A tryptophan stands on a helix of the target, a winged helix-turn-helix DNA-binding protein from Halobacteria, between a loop bearing glutamate, tyrosine and threonine and a cluster of basic side chains. Against this surface sits a helical minibinder of 94 residues. All structures and binding effects described here are computed, and none has been measured in the laboratory.

The target sequence is: MRPRVEWMNQTDDRILELLAESDLILTPAVIGKNLEYTRNWVSRRIGKLEDASLVEPVDSGYYRITDRGREYLSGEIDADELE

The starting binder is: SNDEVDAVLRAAFRVLRRLGGDSEEFEDALNTVHGVFQDPADLGLSPGELAAAASAALDILIRHLRQLVRAHGDDPEARAALRALRRLLRRVRQ

The two are predicted to dock like this:
Amino acid sequence: MRPRVEWMNQTDDRILELLAESDLILTPAVIGKNLEYTRNWVSRRIGKLEDASLVEPVDSGYYRITDRGREYLSGEIDADELE
Amino acid sequence: SNDEVDAVLRAAFRVLRRLGGDSEEFEDALNTVHGVFQDPADLGLSPGELAAAASAALDILIRHLRQLVRAHGDDPEARAALRALRRLLRRVRQ
């Protein structure tokens, strides 16, 4: 079960799930179209996720999930490690 | 709840995409409401400023959805989104 992390919200989970399930490098615009969020909202959340090392940039504007992000989704990481 | 707010805003985005096409003003308002409800600490605003920003953004969303409802008949999804946004606005004003 995933830890409860105070700074994270439902958008973050949906972004990580999409990246993990697709195993693709994606842009905030593409993520937003698929998850029904604005590009700007996704970009703000991607910034937070990158700061926590849950996603990583591949090139300018393209992102993929990290191993740490996959561990978060599987519940293999403690909330303290992310706060 | 944050889950309810997330669902309402996604529904509003879905209605815009289906009925209205691109509207930068509508999308900016969605982004503002998301920020106020789901990441308010990142905005650096006082509680009063947060309430004012949310109220203004919700008014924009409501105006646009009302126009879409009028233009596209009695679309049930648009009416549901409109009702949900009005409930959020009432909560902000309390």
């Amino acid at each position: 079960m995933r830890p409860r992390v105070e700074w994270m919200n439902q958008t973050d989970d949906r972004i990580l799930e999409l990246l993990a399930e697709s195993d693709l490098i994606l842009t905030p615009a593409v993520i937003g179209k698929n998850l029904e969020y604005t590009r700007n909202w996704v970009s703000r959340r991607i910034g937070k996720l990158e700061d926590a090392s849950l996603v990583e940039p591949v090139d300018s504007g393209y992102y993929r999930i990290t191993d740490r992000g996959r561990e978060y989704l599987s519940g293999e990481i403690d909330a303290d490690e992310l706060e | 709840s944050n889950d309810e707010v997330d669902a309402v805003l996604r529904a509003a985005f879905r209605v815009l995409r289906r009925l209205g096409g691109d509207s930068e003003e509508f999308e900016d308002a969605l982004n503002t409401v998301h920020g106020v409800f789901q990441d308010p600490a990142d905005l650096g605003l006082s509680p009063g400023e947060l309430a004012a920003a949310a109220s203004a953004a919700l008014d924009i969303l409501i105006r646009h959805l009302r126009q879409l409802v009028r233009a596209h008949g009695d679309d049930p999804e648009a009416r549901a989104a409109l009702r949900a946004l009005r409930r959020l606005l009432r909560r902000v004003r309390q």

The tryptophan is the target's Trp41, the loop is Glu36–Tyr37–Thr38, and the basic cluster comprises Arg44, Arg45 and Lys48. In the starting model, the binder's first helix lies along the target loop, its second helix runs past Thr38 and Trp41, and the loop that follows brings the binder's Asp39 and Asp42 to the basic cluster. Each variant is made from, and compared with, the best design so far, called the baseline.

Leu30His changes a leucine on the binder's second helix that rests against target Thr38. The variant scores below the baseline. Histidine still touches Thr38, so the contacts do not explain the drop, although a polar ring may fit less well among the binder's own helices.

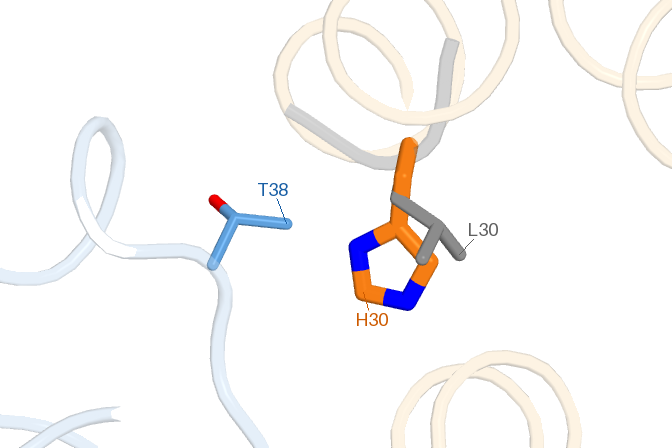
Leu30His beside target Thr38, with the old side chain in gray, the new one in orange and the target in blue. Here and below, any dashes link polar atoms that lie close in one sampled model; the text follows the consensus of the predictions, so the two can differ.

Arg10Leu replaces a first-helix arginine that forms a salt bridge with target Glu36, hydrogen bonds to the backbone of Leu35, and lies against Tyr37 and the like-charged Arg14 of the target. This variant is expected to be a far weaker binder. It cannot be placed reliably on the target, so its new contacts are unknown. The arginine's polar bonds are probably worth more than any relief from charge repulsion.

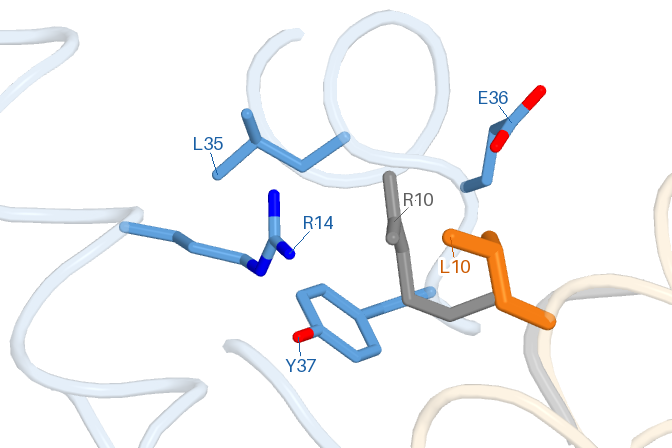
Arg10Leu, laid onto the earlier design's pose, with target Arg14, Leu35, Glu36 and Tyr37.

A turn further along, Phe13Asn removes a ring that spans target Glu36, Tyr37 and Thr38. The mutation is predicted to be harmless, and the baseline stays. Asparagine reaches only Glu36, but the binder's Arg17 gains hydrogen bonds to the backbone of target Gly32 and Tyr37, which may offset the lost packing.

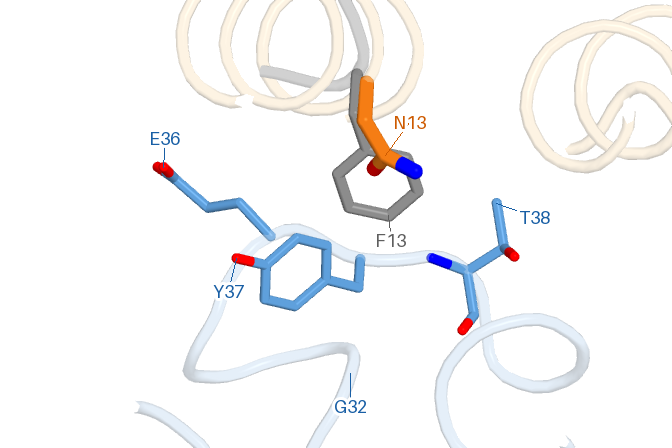
Phe13Asn with target Gly32, Glu36, Tyr37 and Thr38.

Asp6Ser alters a first-helix aspartate that pairs with target Arg14 and hydrogen bonds to Tyr37 while lying against it. The modelled interaction gets weaker. Serine only grazes target Gln10 and Tyr37, which suggests that a short, neutral hydroxyl cannot stand in for the carboxylate.

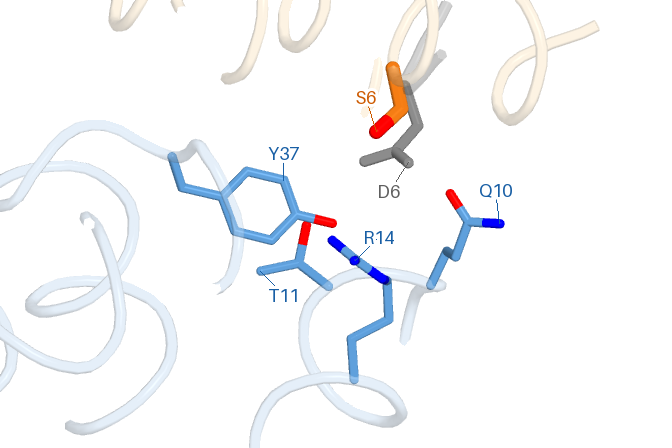
Asp6Ser with target Gln10, Thr11, Arg14 and Tyr37.

On the second helix, Asn31Asp changes an amide that makes only glancing contact with target Thr38, Asn40 and Trp41. The variant is expected to be a stronger binder and becomes the baseline. Aspartate settles against Thr38 and hydrogen bonds to it. At almost the same size, a carboxylate is likely a better acceptor for the threonine, and its charge may also suit the basic surface nearby.

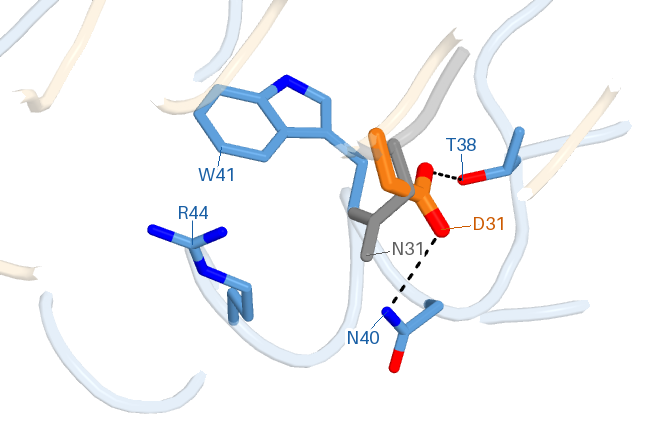
Asn31Asp with target Thr38, Asn40, Trp41 and Arg44.

With Asp31 in place, Leu30Arg puts a long, charged side chain where the neighbouring leucine meets target Thr38. It scores far below the baseline. Arginine keeps that contact and adds a hydrogen bond to the backbone of target Glu36, but the binder's Phe13 loses touch with target Tyr37. The new bond may come at the price of disturbed packing around it.

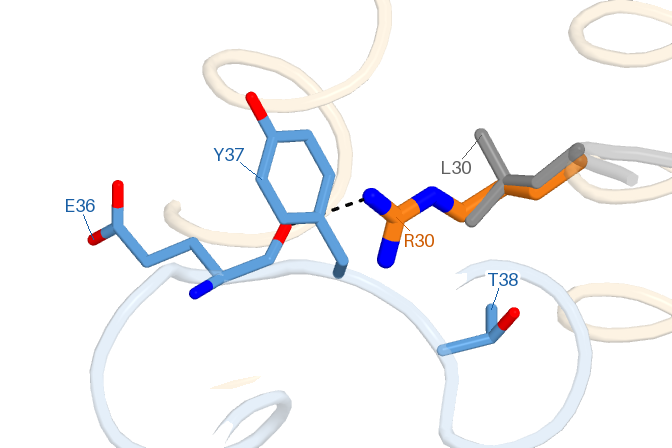
Leu30Arg with target Glu36, Tyr37 and Thr38.

Leu88Val shortens a residue on the binder's fourth helix that has no lasting contact with the target. The modelled interaction is essentially unchanged, and the mutation is not kept. Valine is equally uninvolved, as expected this far from the interface.

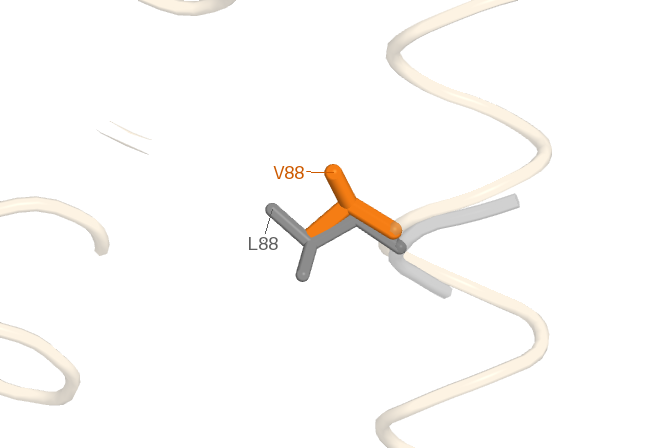
Leu88Val, with no target residue close enough to be drawn.

Asp6Met and Gln38Tyr are made together. In the baseline, Asp6 touches target Gln10 and bonds to target Arg14 and Tyr37, while Gln38, at the end of the second helix, leans on target Asn9 and Trp41. The pair is predicted to be very harmful. Methionine retains only packing against Tyr37, the new tyrosine meets the same partners as glutamine did, and the binder's His34 parts from Tyr37. Loss of the carboxylate is a plausible cause, given Asp6Ser, but added bulk at position 38 could contribute as well.

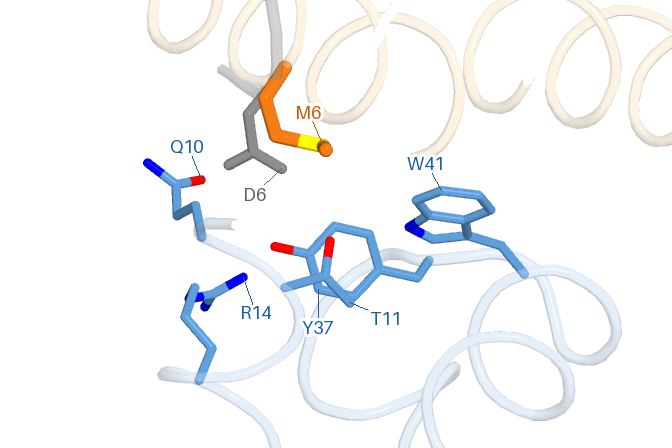
Asp6Met with target Gln10, Thr11, Arg14, Tyr37 and Trp41.

Glu25Asp and His34Arg both fall on the second helix, where Glu25 has no regular partner on the target and His34 lies against target Tyr37 and Trp41. The variant scores level with the baseline and is set aside. Arginine covers both aromatic residues, Asp25 stays out of the interface, and the binder's Leu30 no longer reaches target Thr38. The flat guanidinium group can apparently do much the same job as the histidine ring.

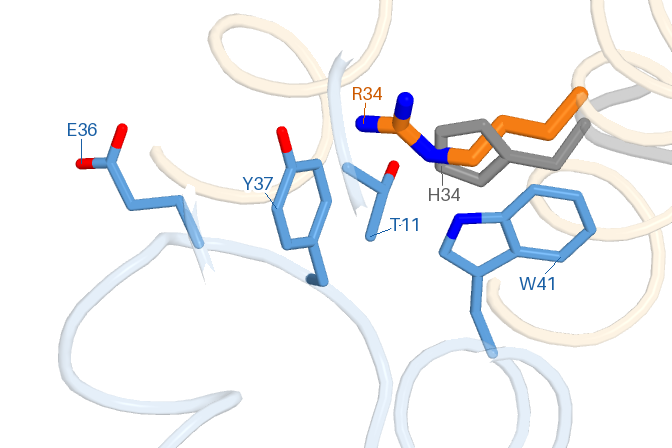
His34Arg with target Thr11, Glu36, Tyr37 and Trp41.

Asp6Glu lengthens the acid that engages the target's Gln10, Arg14 and Tyr37. The effect is predicted to be neutral, so aspartate remains. Glutamate gives up the salt bridge, but it still touches Gln10, holds the hydrogen bond to Tyr37 and bonds to both the side chain and backbone of target Thr11. Taken with serine and methionine, this suggests that the position needs a carboxylate able to bond to Tyr37 more than it needs that particular salt bridge.

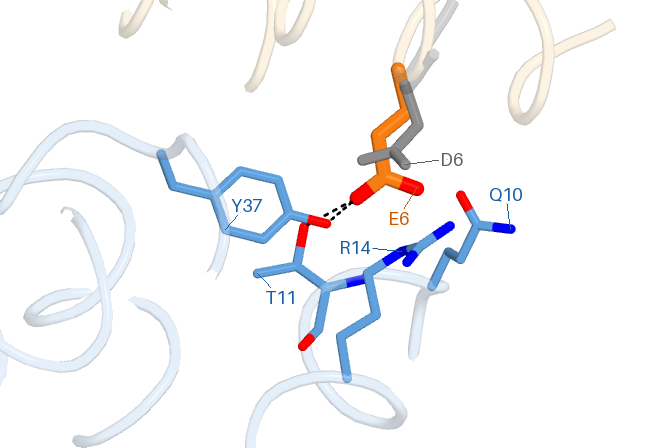
Asp6Glu with target Gln10, Thr11, Arg14 and Tyr37.

Asp3Gln is combined with Arg10Leu. Near the start of the first helix, Asp3 hydrogen bonds to target Gln10, and Arg10 has its network around target Leu35, Glu36 and Tyr37. The result is expected to be a weaker binder. Gln3 scarcely reaches Gln10, and Leu10 merely rests on Glu36. The binder's Asp6 also loses its salt bridge to target Arg14, and the binder's own Arg14 loses its packing against Glu36. The earlier leucine variant makes position 10 the likely source, although the share of Asp3Gln is unresolved.

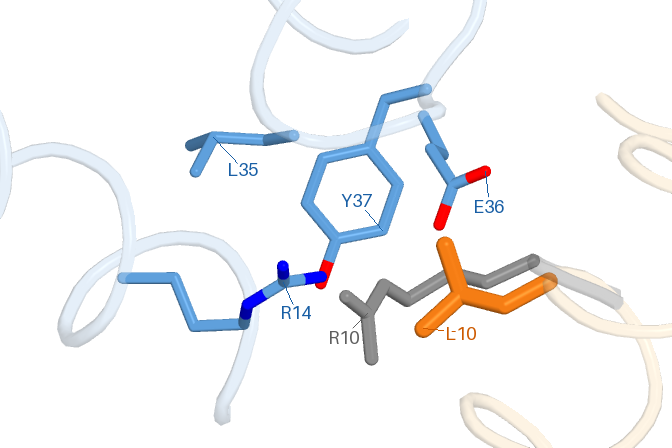
Arg10Leu with target Arg14, Leu35, Glu36 and Tyr37.

Arg14Phe and Gln38Arg replace, respectively, a first-helix arginine salt-bridged to target Glu36 and the glutamine beside target Asn9 and Trp41. Here the modelled interaction gets much weaker. Phenylalanine touches Glu36 without answering its charge, and the binder's Arg10 loses its bridge to that glutamate too. Arg38 contacts target Asn9, Gln10 and Trp41, with a backbone hydrogen bond to Asn9. The lost charge pairing at Glu36 is a reasonable explanation, but neither mutation is tested alone.

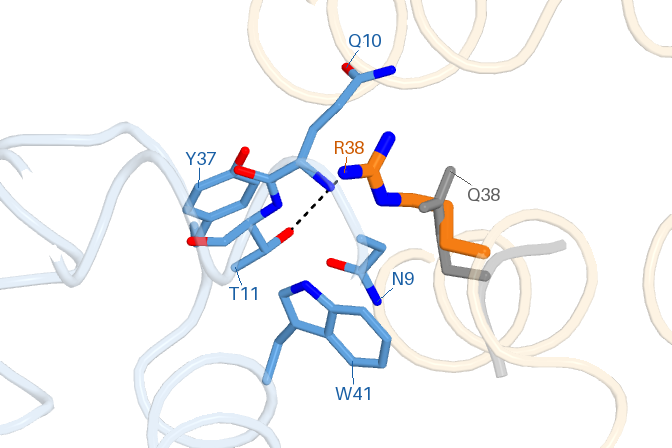
Gln38Arg with target Asn9, Gln10, Thr11, Tyr37 and Trp41.

Leu30Pro returns to the second-helix leucine that adjoins target Thr38. It is predicted to be strongly harmful. Proline still meets Thr38, the binder's Arg17 gains bonds to the backbone of target Gly32 and Tyr37, and its Asp22 pairs with target Lys33. These gains do not account for the outcome, which more likely reflects proline distorting the helix. Since histidine, arginine and proline all keep the Thr38 contact and all fare worse, leucine may matter mainly for the binder's own structure.

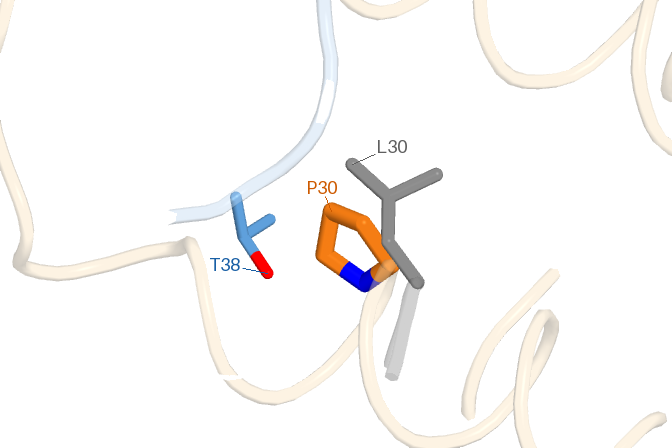
Leu30Pro beside target Thr38.

Leu43Glu, in the loop after the second helix, comes with Asp59Glu on the third helix. Neither original residue is in sustained contact with the target. The variant scores above the baseline, and both mutations are carried forward. Glu43 forms a salt bridge with target Arg44, whereas Glu59 stays clear of the interface, and the binder's Arg10 loses its bond to the backbone of target Leu35. An acid in place of a hydrophobic residue beside the basic cluster is the more obvious explanation, though the two mutations are not separated.

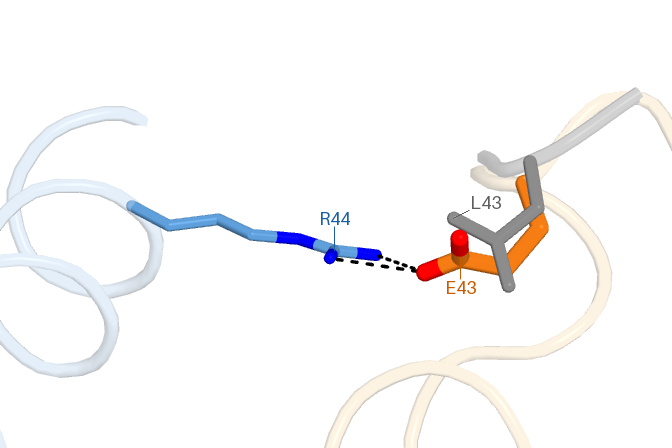
Leu43Glu beside target Arg44.

Phe13Tyr adds a hydroxyl to the ring lying across target Glu36, Tyr37 and Thr38. Predicted binding is about the same, and phenylalanine is retained. Tyrosine covers the same residues, and its hydroxyl appears to find no partner on the target.

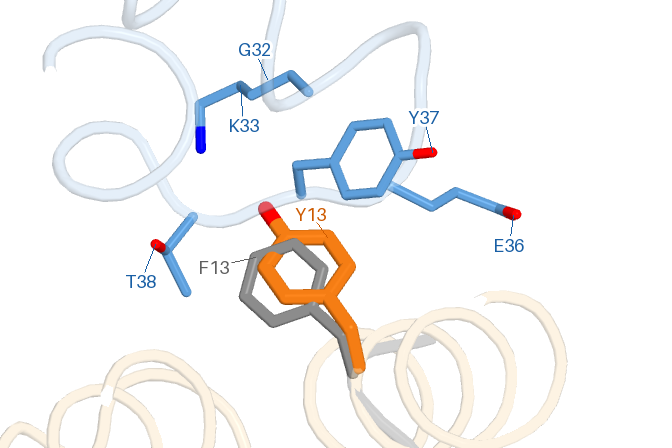
Phe13Tyr with target Gly32, Lys33, Glu36, Tyr37 and Thr38.

Glu43Leu restores leucine in place of the acid paired with target Arg44, while Leu65Phe changes a third-helix residue outside the interface. Together they are predicted to be harmful. Leu43 only brushes Arg44, and Phe65 makes no consistent target contact. The binder's Asp39 also loses a bridge to Arg44 and its Arg17 a bond to the backbone of target Lys33, although Arg10 regains contacts with target Arg14 and Leu35. This fits the idea that leucine is a poor match for the basic cluster, but an internal effect of Phe65 cannot be excluded.

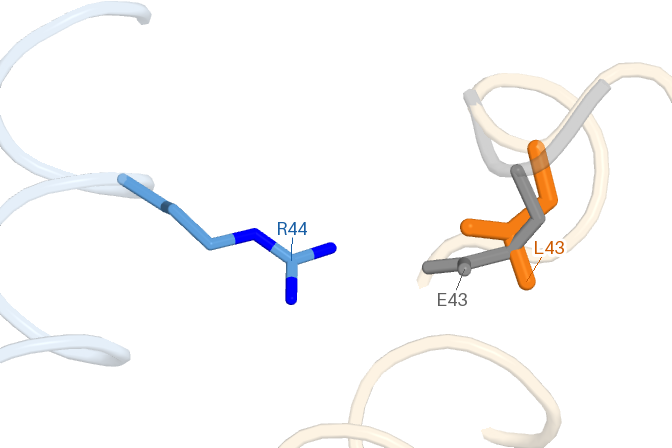
Glu43Leu beside target Arg44.

Glu27Asp shortens a second-helix acid that touches target Thr38, and the accompanying Glu43His again replaces the partner of target Arg44. The variant scores on a par with the baseline and is not adopted. Asp27 still meets Thr38, His43 hardly reaches Arg44, and the binder's Asp3 and Arg17 lose contacts with target Gln10 and Lys33, respectively. The salt bridge from position 43 therefore seems dispensable here: a polar residue may be enough, or Asp27 may compensate.

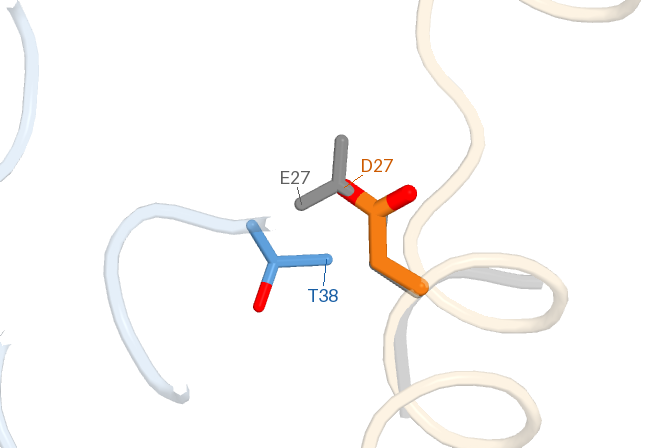
Glu27Asp beside target Thr38.

Gln38Gly removes the side chain that lies against target Asn9 and Trp41, at a position whose backbone also hydrogen bonds to Asn9. The modelled interaction gets stronger, and this variant becomes the baseline. Glycine preserves the backbone bond. The adjacent Asp39 now presses against target Arg45 and gives up its bridge to Arg44, while the binder's Leu30 leaves target Thr38. A small, flexible residue at the helix end may let the acidic loop sit more comfortably against the basic cluster.

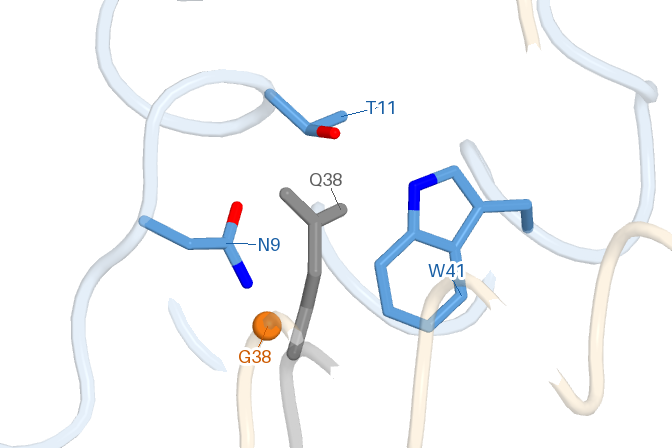
Gln38Gly with target Asn9, Thr11 and Trp41.

Gly38Tyr and Asp39Val change the glycine bonded to target Asn9 and the loop aspartate that bridges to target Arg45 and Lys48. This combination scores below the baseline. Tyr38 lies against Asn9 and Trp41 without the backbone bond, and Val39 trades the salt bridges for contact with Trp41. The first helix recovers polar bonds to target Gln10, Arg14 and Leu35, but the binder's His34 separates from target Tyr37, as it did in the earlier variant containing Tyr38. Crowding and lost charge may both contribute, and extra hydrophobic contact with the tryptophan does not appear to repay them.

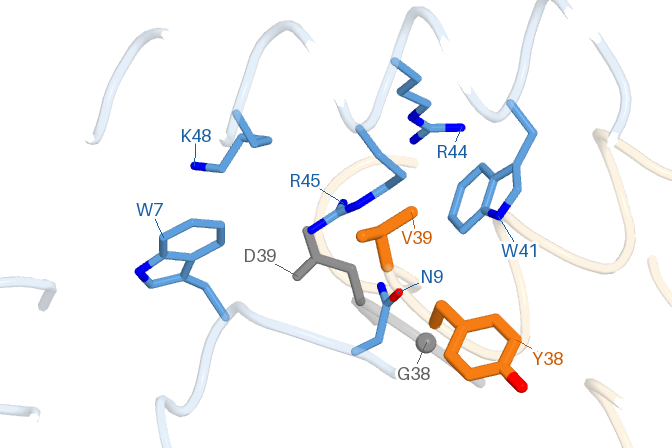
Gly38Tyr and Asp39Val with target Trp7, Asn9, Trp41, Arg44, Arg45 and Lys48.

The best design overall carries Asn31Asp, Gln38Gly, Leu43Glu and Asp59Glu. It is expected to be a far stronger binder than the starting design, and its interface is predicted with confidence.

Its sequence is: SNDEVDAVLRAAFRVLRRLGGDSEEFEDALDTVHGVFGDPADEGLSPGELAAAASAALEILIRHLRQLVRAHGDDPEARAALRALRRLLRRVRQ

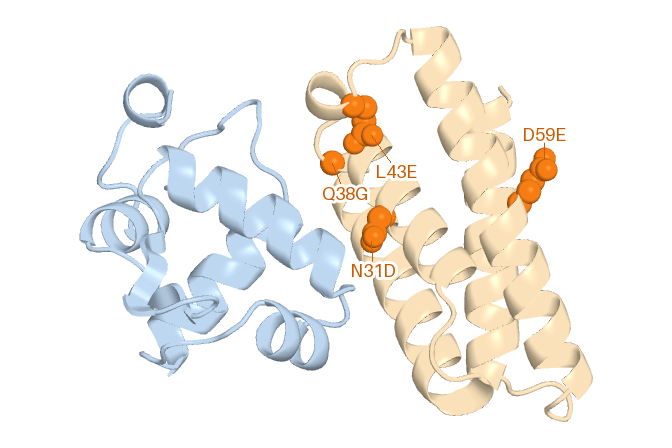
The whole final complex, with the target in pale blue, the binder in pale orange and the side chains that differ from the start as orange spheres.

The predictions favor a binder that presents positive charge to the target's Glu36 and negative charge to its basic cluster. On the binder's first helix, this means arginines at positions 10 and 14, with the clearer evidence for Arg10, and aspartate or glutamate at position 6 to hydrogen bond with target Tyr37. Position 13 is more tolerant, accepting phenylalanine, tyrosine or asparagine. On the second helix, the models prefer leucine at 30, aspartate at 31 to bond with target Thr38, histidine or possibly arginine at 34 against target Tyr37 and Trp41, and glycine at 38, where the backbone alone engages target Asn9. In the following loop, Asp39, Asp42 and Glu43 face the target's Arg44, Arg45 and Lys48, although position 43 may need only to be polar.

The same predictions argue against replacing Leu30 with histidine, arginine or proline, removing the acid at position 6, or exchanging Arg10 for leucine. Hydrophobic residues at binder positions 14, 39 and 43, and bulky ones at 38, also look unfavorable, though that evidence comes from paired mutations. Prominent as the target's Trp41 is, the modelled gains come with better-matched polar groups and less bulk around it, and none comes from covering it further.